# Designing a minibinder against a Sphingomonadales RNA-binding protein

The target is an RNA-binding protein from Sphingomonadales, or possibly one domain of it. Its site combines loops bearing positively charged side chains with a hydrophobic patch on neighboring strands.

Target sequence: MRIDKLLFFLRFAKSRTLAQGWAEAGHIRVNGRRVEKASAPIAKGDVITMPIGEAVVTLKLLSLPVRRGPACEAQLCYQLID

Starting binder, a helical design of 81 residues: GKSPADQVFDYLESLGEAGDPAYQFFVATQYRAQASGSPEIMRRFDAIEARYARLARERGREAAFREFDRALTALDREIRQ

The predicted pose of the binder on its target:
């Protein structure tokens, strides 16, 4: 699954365009490695680290979302890591 | 019906680009509240969302969001202490 689509479906980004720009900015890490393409592949079990506002968010993907659903559905797809 | 959180997201999305900073702040504060590990912080966060949903019905989304933003900002300041 593409990282930009993932960020949009999980409600970290409010639009696909914002998700694409975020991924291309080079501030997102997947399994410790920087990604620089909005199309970067993401899979179940991956650990994603990204800046959101003044916070650094780290999460583990428990499942891949199939749509941009309600906030509670999105939140079931990942586990926050301190 | 839609959860309180979804109602806040819907409003911020309806604002187009003008809603982007508030959207980011809301997402970041959700993360901080959850990462705090405090059931009390989470209950207060949930109450702020519920109040938005109630005020949006009674007084409209713009007025409800002004109160939501004020309350969320205050809670975030406490979390960061």
């Amino acid at each position: 699954m593409r990282i930009d689509k993932l960020l949009f479906f999980l409600r970290f980004a409010k639009s696909r365009t914002l998700a694409q720009g975020w991924a291309e900015a080079g501030h997102i890490r997947v399994n410790g490695r920087r990604v620089e393409k909005a199309s970067a592949p993401i899979a179940k079990g991956d650990v994603i680290t990204m800046p959101i506002g003044e916070a650094v968010v780290t999460l583990k993907l428990l499942s891949l979302p199939v749509r941009r659903g309600p906030a509670c559905e999105a939140q079931l797809c990942y586990q926050l890591i301190d | 019906g839609k959860s309180p959180a979804d109602q806040v997201f819907d409003y911020l999305e309806s604002l187009g680009e003008a809603g982007d900073p508030a959207y980011q702040f809301f997402v970041a504060t959700q993360y901080r509240a959850q990462a705090s590990g405090s059931p009390e912080i989470m209950r207060r966060f949930d109450a702020i969302e519920a109040r938005y949903a109630r005020l949006a019905r009674e007084r409209g989304r713009e007025a409800a969001f002004r109160e939501f933003d004020r309350a969320l900002t205050a809670l975030d300041r406490e979390i960061r202490q």

All structures and binding effects described here, however plausible, are computed rather than measured.

In the starting model, binder residues D6, F9, E13, G16, D20 and Y23 meet the region around the target's R11, K14, R68 and A71. Further along binder helix 2, V27, A28, Y31 and Q34 lie against the hydrophobic patch, which includes target F12, I52, V57 and L80. Each variant makes changes to the running best binder, initially the starting design, and is compared with it.

1. Changing R to P at position 61 ranks better. Neither side chain makes a lasting contact with the target from this spot in helix 4, so the interface does not explain the gain. P61 is carried forward.

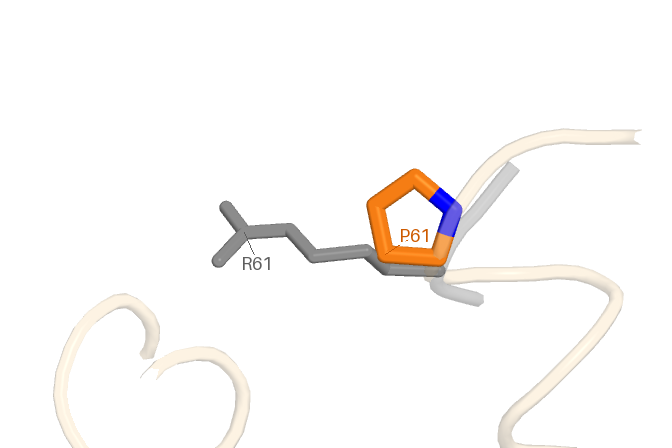
R to P at position 61, with the old side chain in gray and the new in orange; target residues are blue in close-ups, but none is near enough to appear here. Here and below, any dashes link polar atoms that lie close in one sampled model; the text goes by what most predictions agree on, which may be fewer bonds.

2. Changing P to E at position 21 is predicted to weaken binding. This helix 2 residue has no stable target partner before or after, but binder Y31 loses its hydrogen bond to the backbone of target V56. Replacing a proline near the start of the helix may alter how the rest of it sits.

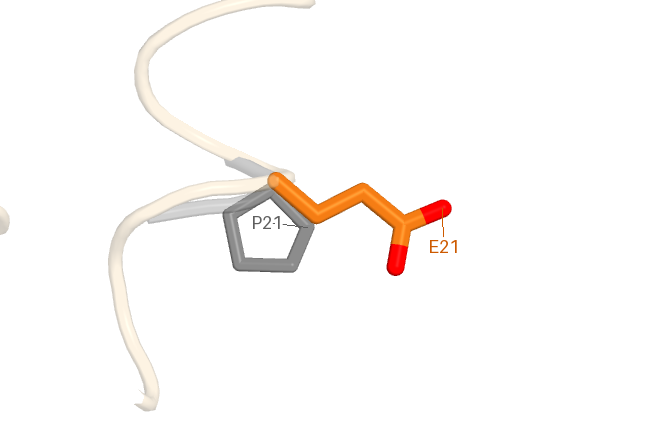
P to E at position 21, with no target residue close enough to show.

3. With D to Y at position 20, predicted binding is much weaker. D20, in helix 2, forms a salt bridge with target K14, whereas the tyrosine variant cannot be placed reliably on the target. Loss of the negative charge, the added bulk, or both may be responsible.

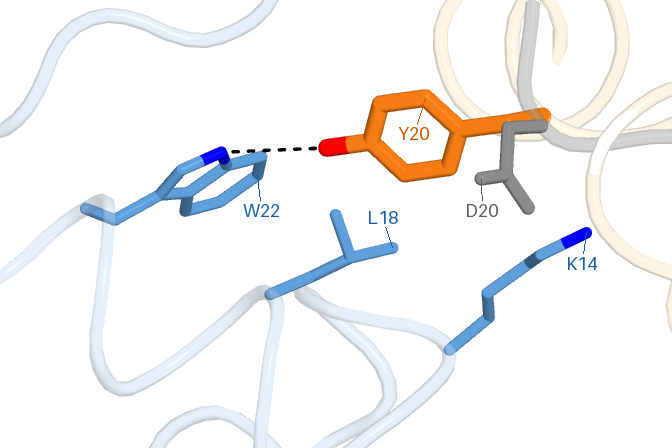
D to Y at position 20, with target K14, L18 and W22.

4. Together, Y to F at position 23 and R to K at position 32 rank far worse. Y23, in helix 2, rests against target R11, A13 and K14 and hydrogen bonds to R68 and the R11 backbone. Binder R32 only grazes target E54 and A55. No dependable binding geometry emerges. The missing tyrosine hydroxyl is the likelier cause, though the changes are not separated.

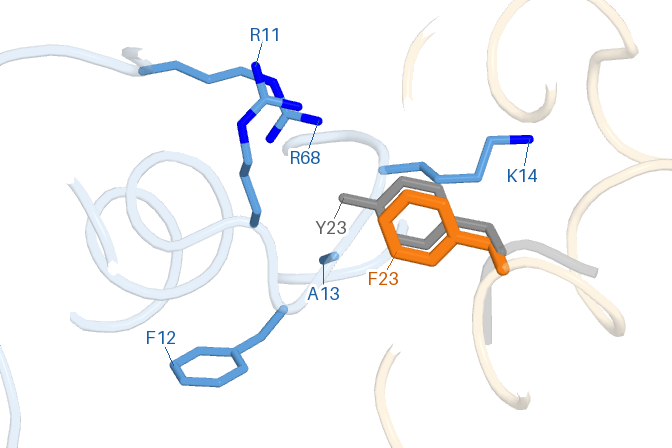
Y to F at position 23, among target R11, F12, A13, K14 and R68.

5. Combining F to H at position 9 with R to L at position 80 is predicted to destabilize the complex greatly. In helix 1, F9 lies against target R11 and A71; histidine keeps R11 and hydrogen bonds to it, but gives up A71. In helix 4, leucine cannot preserve the salt bridge from R80 to target E54. Binder Y23 also loses contact with target A13. Any of these losses could contribute.

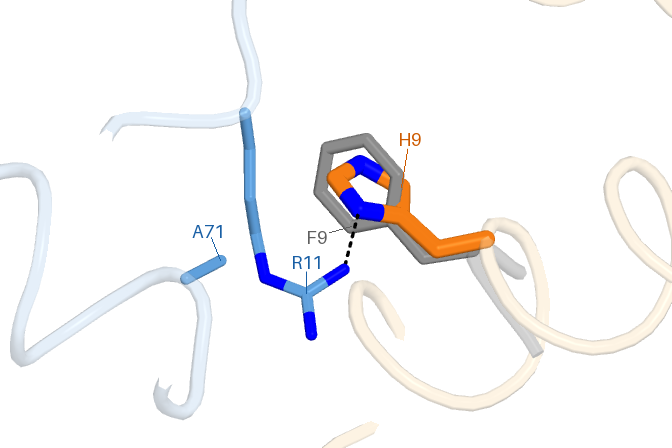
F to H at position 9, beside target R11 and A71.

6. Changing Q to D at position 30 is computed to be highly unfavorable. Q30, in helix 2, has only a marginal contact with target Q75, yet the aspartate variant has no reliable bound arrangement. That contact hardly explains so large an effect. Aspartate's poor fit to helices, or a charge beside the hydrophobic patch, might matter.

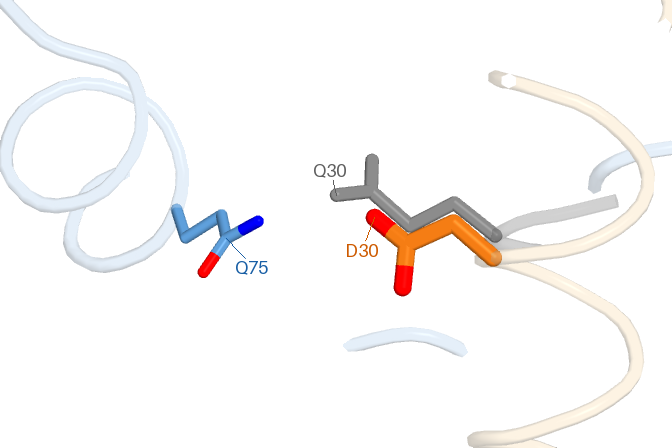
Q to D at position 30, near target Q75.

7. The variant with F to W at position 9, L to Q at position 12 and Q to H at position 34 ranks far worse. Beforehand, binder F9 contacts target R11 and A71, binder L12 brushes target K14, and binder Q34 rests on target L80. Afterward the binder's placement is uncertain, and no single change can be blamed.

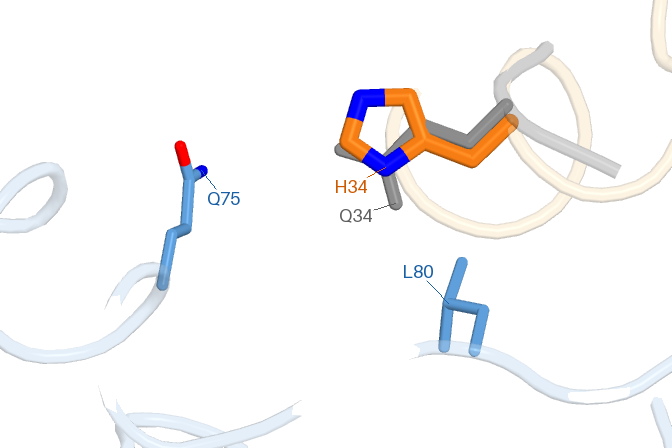
Q to H at position 34, overlaid on the earlier design's pose, with target Q75 and L80.

8. Changing Y to F at position 23, V to I at position 27 and R to K at position 32 is predicted to weaken binding sharply. In the running best, V27 contacts target I52, while R32 is peripheral. These helix 2 changes are all conservative, yet they leave no convincing complex. Isoleucine does not rescue the pair from variant 4, and the loss of Y23's hydrogen bonds remains a plausible cause.

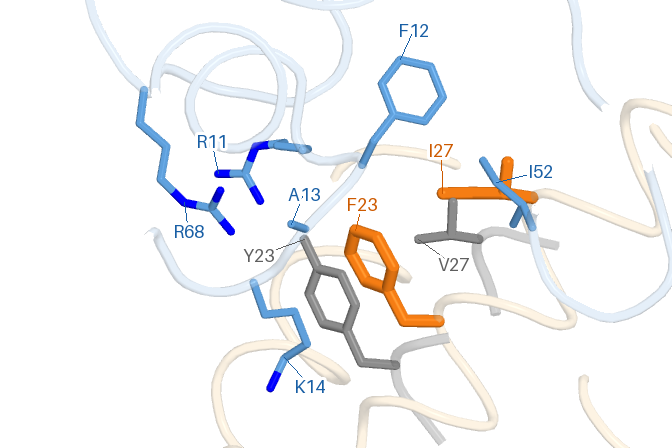
Y to F at position 23 and V to I at position 27, with target R11, F12, A13, K14, I52 and R68.

9. Pairing Y to I at position 31 with S to D at position 38 is predicted to strengthen binding. Y31, in helix 2, lies across target A55, V56, V57 and L80 and hydrogen bonds to the V56 backbone. Isoleucine keeps V57 and L80 and trades the rest for target F12 and Y78. Binder V27 also gains packing against target F12, and binder R80 against target E54. A compact, branched side chain may fit this hydrophobic patch better, although loop residue 38, which has no steady partner on the target, could help indirectly. Both changes join the running best.

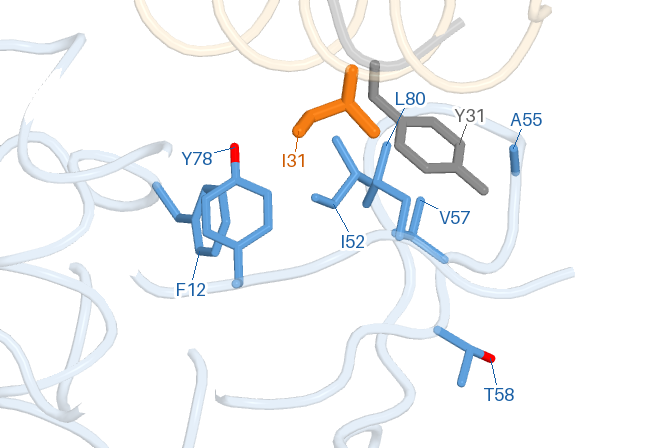
Y to I at position 31, with target F12, I52, A55, V57, T58, Y78 and L80.

10. With A to L at position 5 and Y to F at position 23, predicted binding is far weaker. A5, in helix 1, only skims target A71, while Y23 hydrogen bonds to target R11 and R68. The variant finds no well-defined position on the target. Suspicion again falls on the lost hydroxyl, but crowding by leucine cannot be excluded.

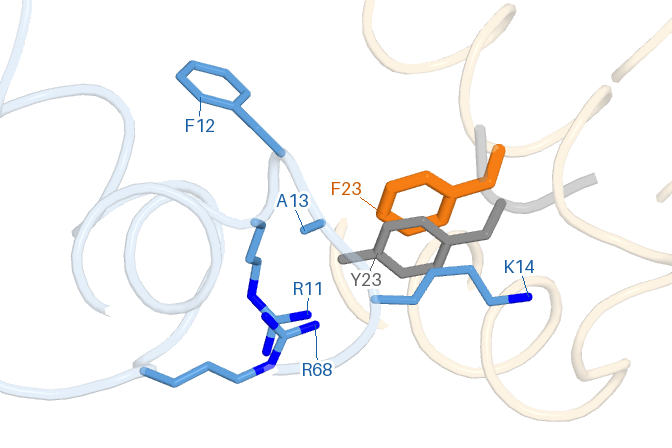
Y to F at position 23, shown against target R11, F12, A13, K14 and R68.

11. Changing P to E at position 21, A to V at position 33 and E to L at position 49 is computed to be favorable. None of these residues, in helices 2 and 3, steadily touches the target before or after, and binder R80 loses its packing against target E54, so contacts do not explain the gain. E21 alone ranks worse in variant 2, which suggests that its companions or the newer background make the difference. All three changes are carried forward.

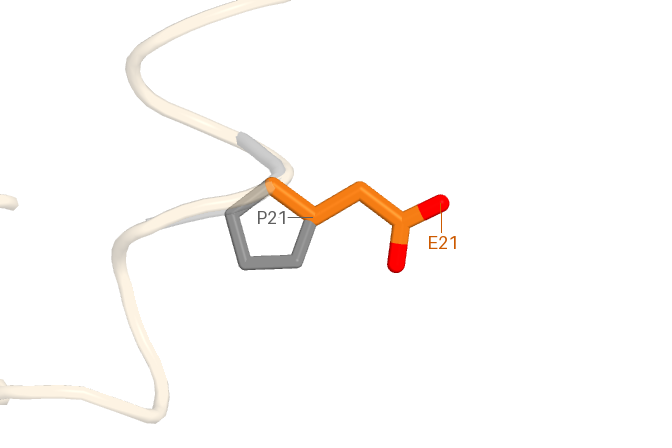
P to E at position 21, with no target residue within drawing range.

12. The combination of F to W at position 9 and E to D at position 17 ranks far worse. Tryptophan stays against target R11 but loses A71. Residue 17, in helix 2, grazes target K14 in either form, and binder Q24 gains a hydrogen bond to the backbone of target F12. The larger ring may fit poorly between R11 and A71, though its effect is not isolated.

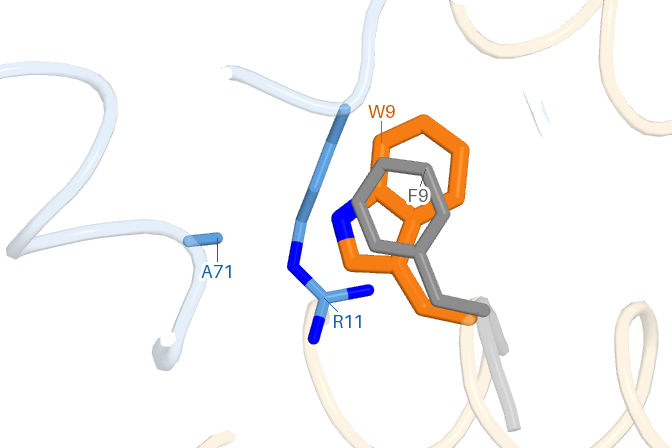
F to W at position 9, beside target R11 and A71.

13. Changing A to K at position 28 leaves predicted binding about the same. Lysine keeps this helix 2 position's contact with target I52 and adds a salt bridge to target E54. Binder R32 also pairs with E54, and binder E13 gains contact with target K14. The cost of desolvating and ordering the charged side chains may cancel their attraction. The running best retains A28.

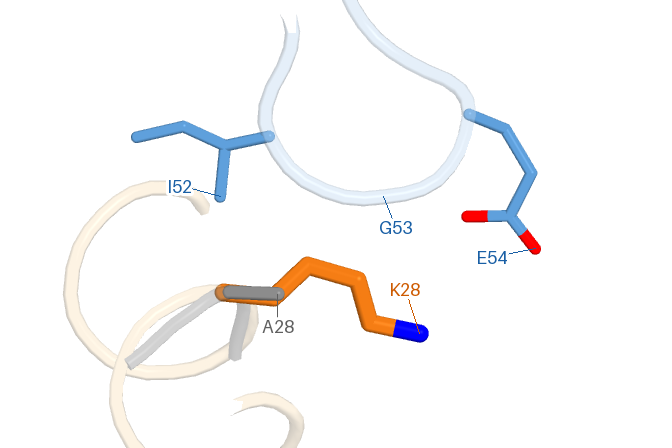
A to K at position 28, with target I52, G53 and E54.

14. Together, L to D at position 12 and R to L at position 32 are predicted to destabilize the complex severely. Residue 12 still brushes target K14, while residue 32 loses its light contact with target E54 and A55. Binder D6 exchanges its packing on target P70 and hydrogen bond to the A71 backbone for a salt bridge with target R11, and binder F9 loses R11. Binder V27 and Q34 gain contacts with target I52 and Q75, respectively. The pattern suggests that helix 1 is seated less well, through either change or both.

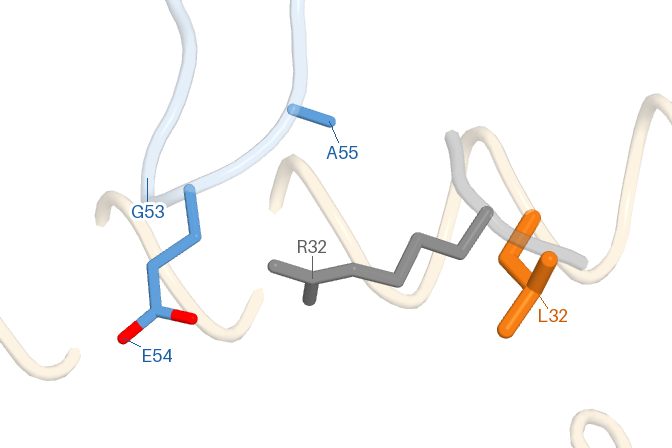
R to L at position 32, near target G53, E54 and A55.

15. Changing D to L at position 6, E to Q at position 13 and Y to R at position 23 ranks far worse. D6 hydrogen bonds to the backbone of target A71, E13 forms salt bridges with target R11 and R68, and Y23 engages those same arginines. No trustworthy bound model results. Removing acids and adding a positive charge probably conflicts with this basic surface, but the individual effects are unknown.

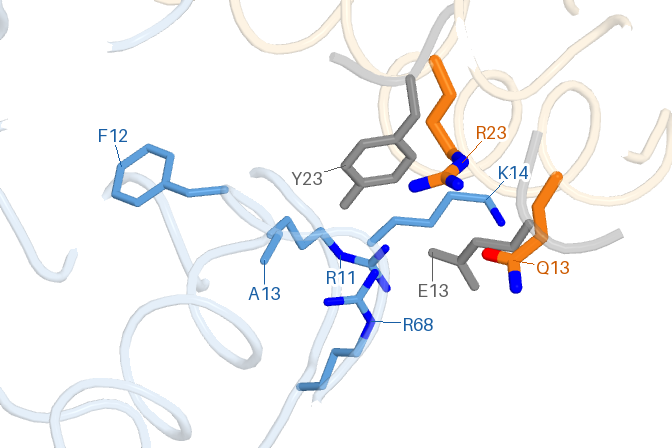
Y to R at position 23 and E to Q at position 13, overlaid on the earlier design's pose, with target R11, F12, A13, K14 and R68.

16. With F to A at position 9, predicted binding is weaker. Alanine scarcely reaches target R11 and loses A71. New contacts from binder E13 to target K14 and from binder Q24 to target G53 apparently do not replace the packing supplied by the ring.

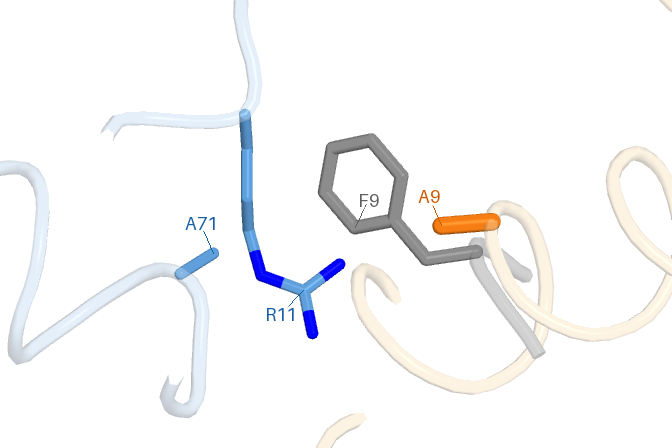
F to A at position 9, with target R11 and A71.

17. Changing F to D at position 9 is computed to be unfavorable. Aspartate forms a salt bridge with target R11, but the ring's packing on R11 and A71 disappears, as does that of binder Y23 on R11. Binder L12 and E13 gain contacts with target K14, and binder V27 with target I52. At this position, a matching shape seems to matter more than a complementary charge.

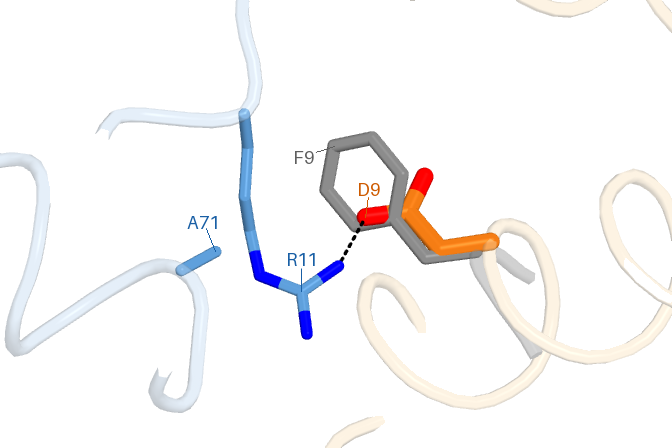
F to D at position 9, next to target R11 and A71.

18. Changing Y to D at position 23 is predicted to weaken binding greatly. Y23 packs along target R11, A13 and K14 and hydrogen bonds to R11 and R68; with aspartate, the binder has no clear placement. This single change shows the importance of the position and suggests that negative charge cannot replace tyrosine's reach and ring, even among basic residues.

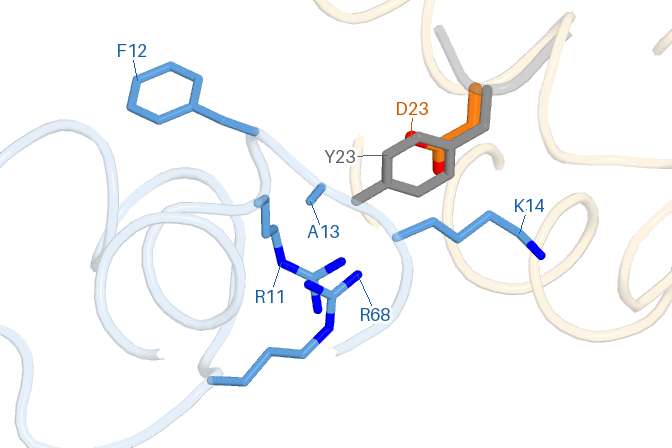
Y to D at position 23, among target R11, F12, A13, K14 and R68.

19. The variant with Y to M at position 23 and A to M at position 35 ranks far worse. Methionine offers neither the ring nor the hydroxyl that Y23 presents to the target's basic loops, while A35, in helix 2, only grazes target L80. The bound geometry becomes uncertain. Losing tyrosine is the likelier cause, though bulk at position 35 may contribute.

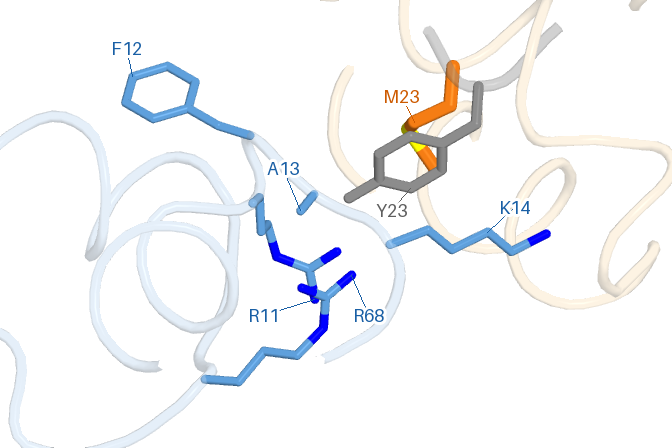
Y to M at position 23, with target R11, F12, A13, K14 and R68.

The overall best is variant 11, which carries E21, I31, V33, D38, L49 and P61. It ranks far better than the starting design, and its interface is predicted with confidence.

Final sequence: GKSPADQVFDYLESLGEAGDEAYQFFVATQIRVQASGDPEIMRRFDAILARYARLARERGPEAAFREFDRALTALDREIRQ

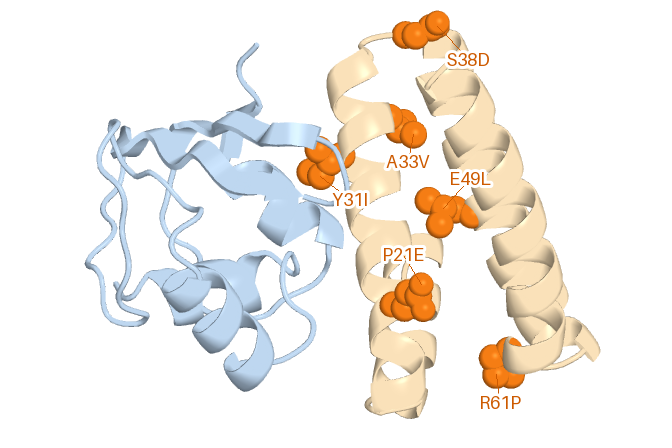
The final complex, with the target in pale blue, the binder in pale orange and side chains that differ from the start as orange spheres.

Against the target's basic loops, the predictions favor aromatic residues flanked by acids. Binder Y23 combines packing with hydrogen bonds, and every variant replacing it ranks far worse, although only aspartate is tested alone. Phenylalanine at position 9 spans target R11 and A71 as none of the modelled alternatives does. Position 20 favors keeping the aspartate that pairs with target K14. Binder D6, at target P70 and A71, and binder E13, at target R11 and R68, complete this region, though neither is changed on its own.

Against the hydrophobic patch, the predictions favor compact nonpolar side chains on helix 2: V27 on target F12, A28 on target I52, and I31 on target F12, V57 and L80, with the support for isoleucine coming from a paired change. At the edges, binder Q34 hydrogen bonds to target Y78 and binder R80 pairs with target E54. The predictions argue against trading the rings at positions 9 and 23 for charge, placing tyrosine at position 20 or aspartate at position 30, and assuming that an extra salt bridge will improve a design.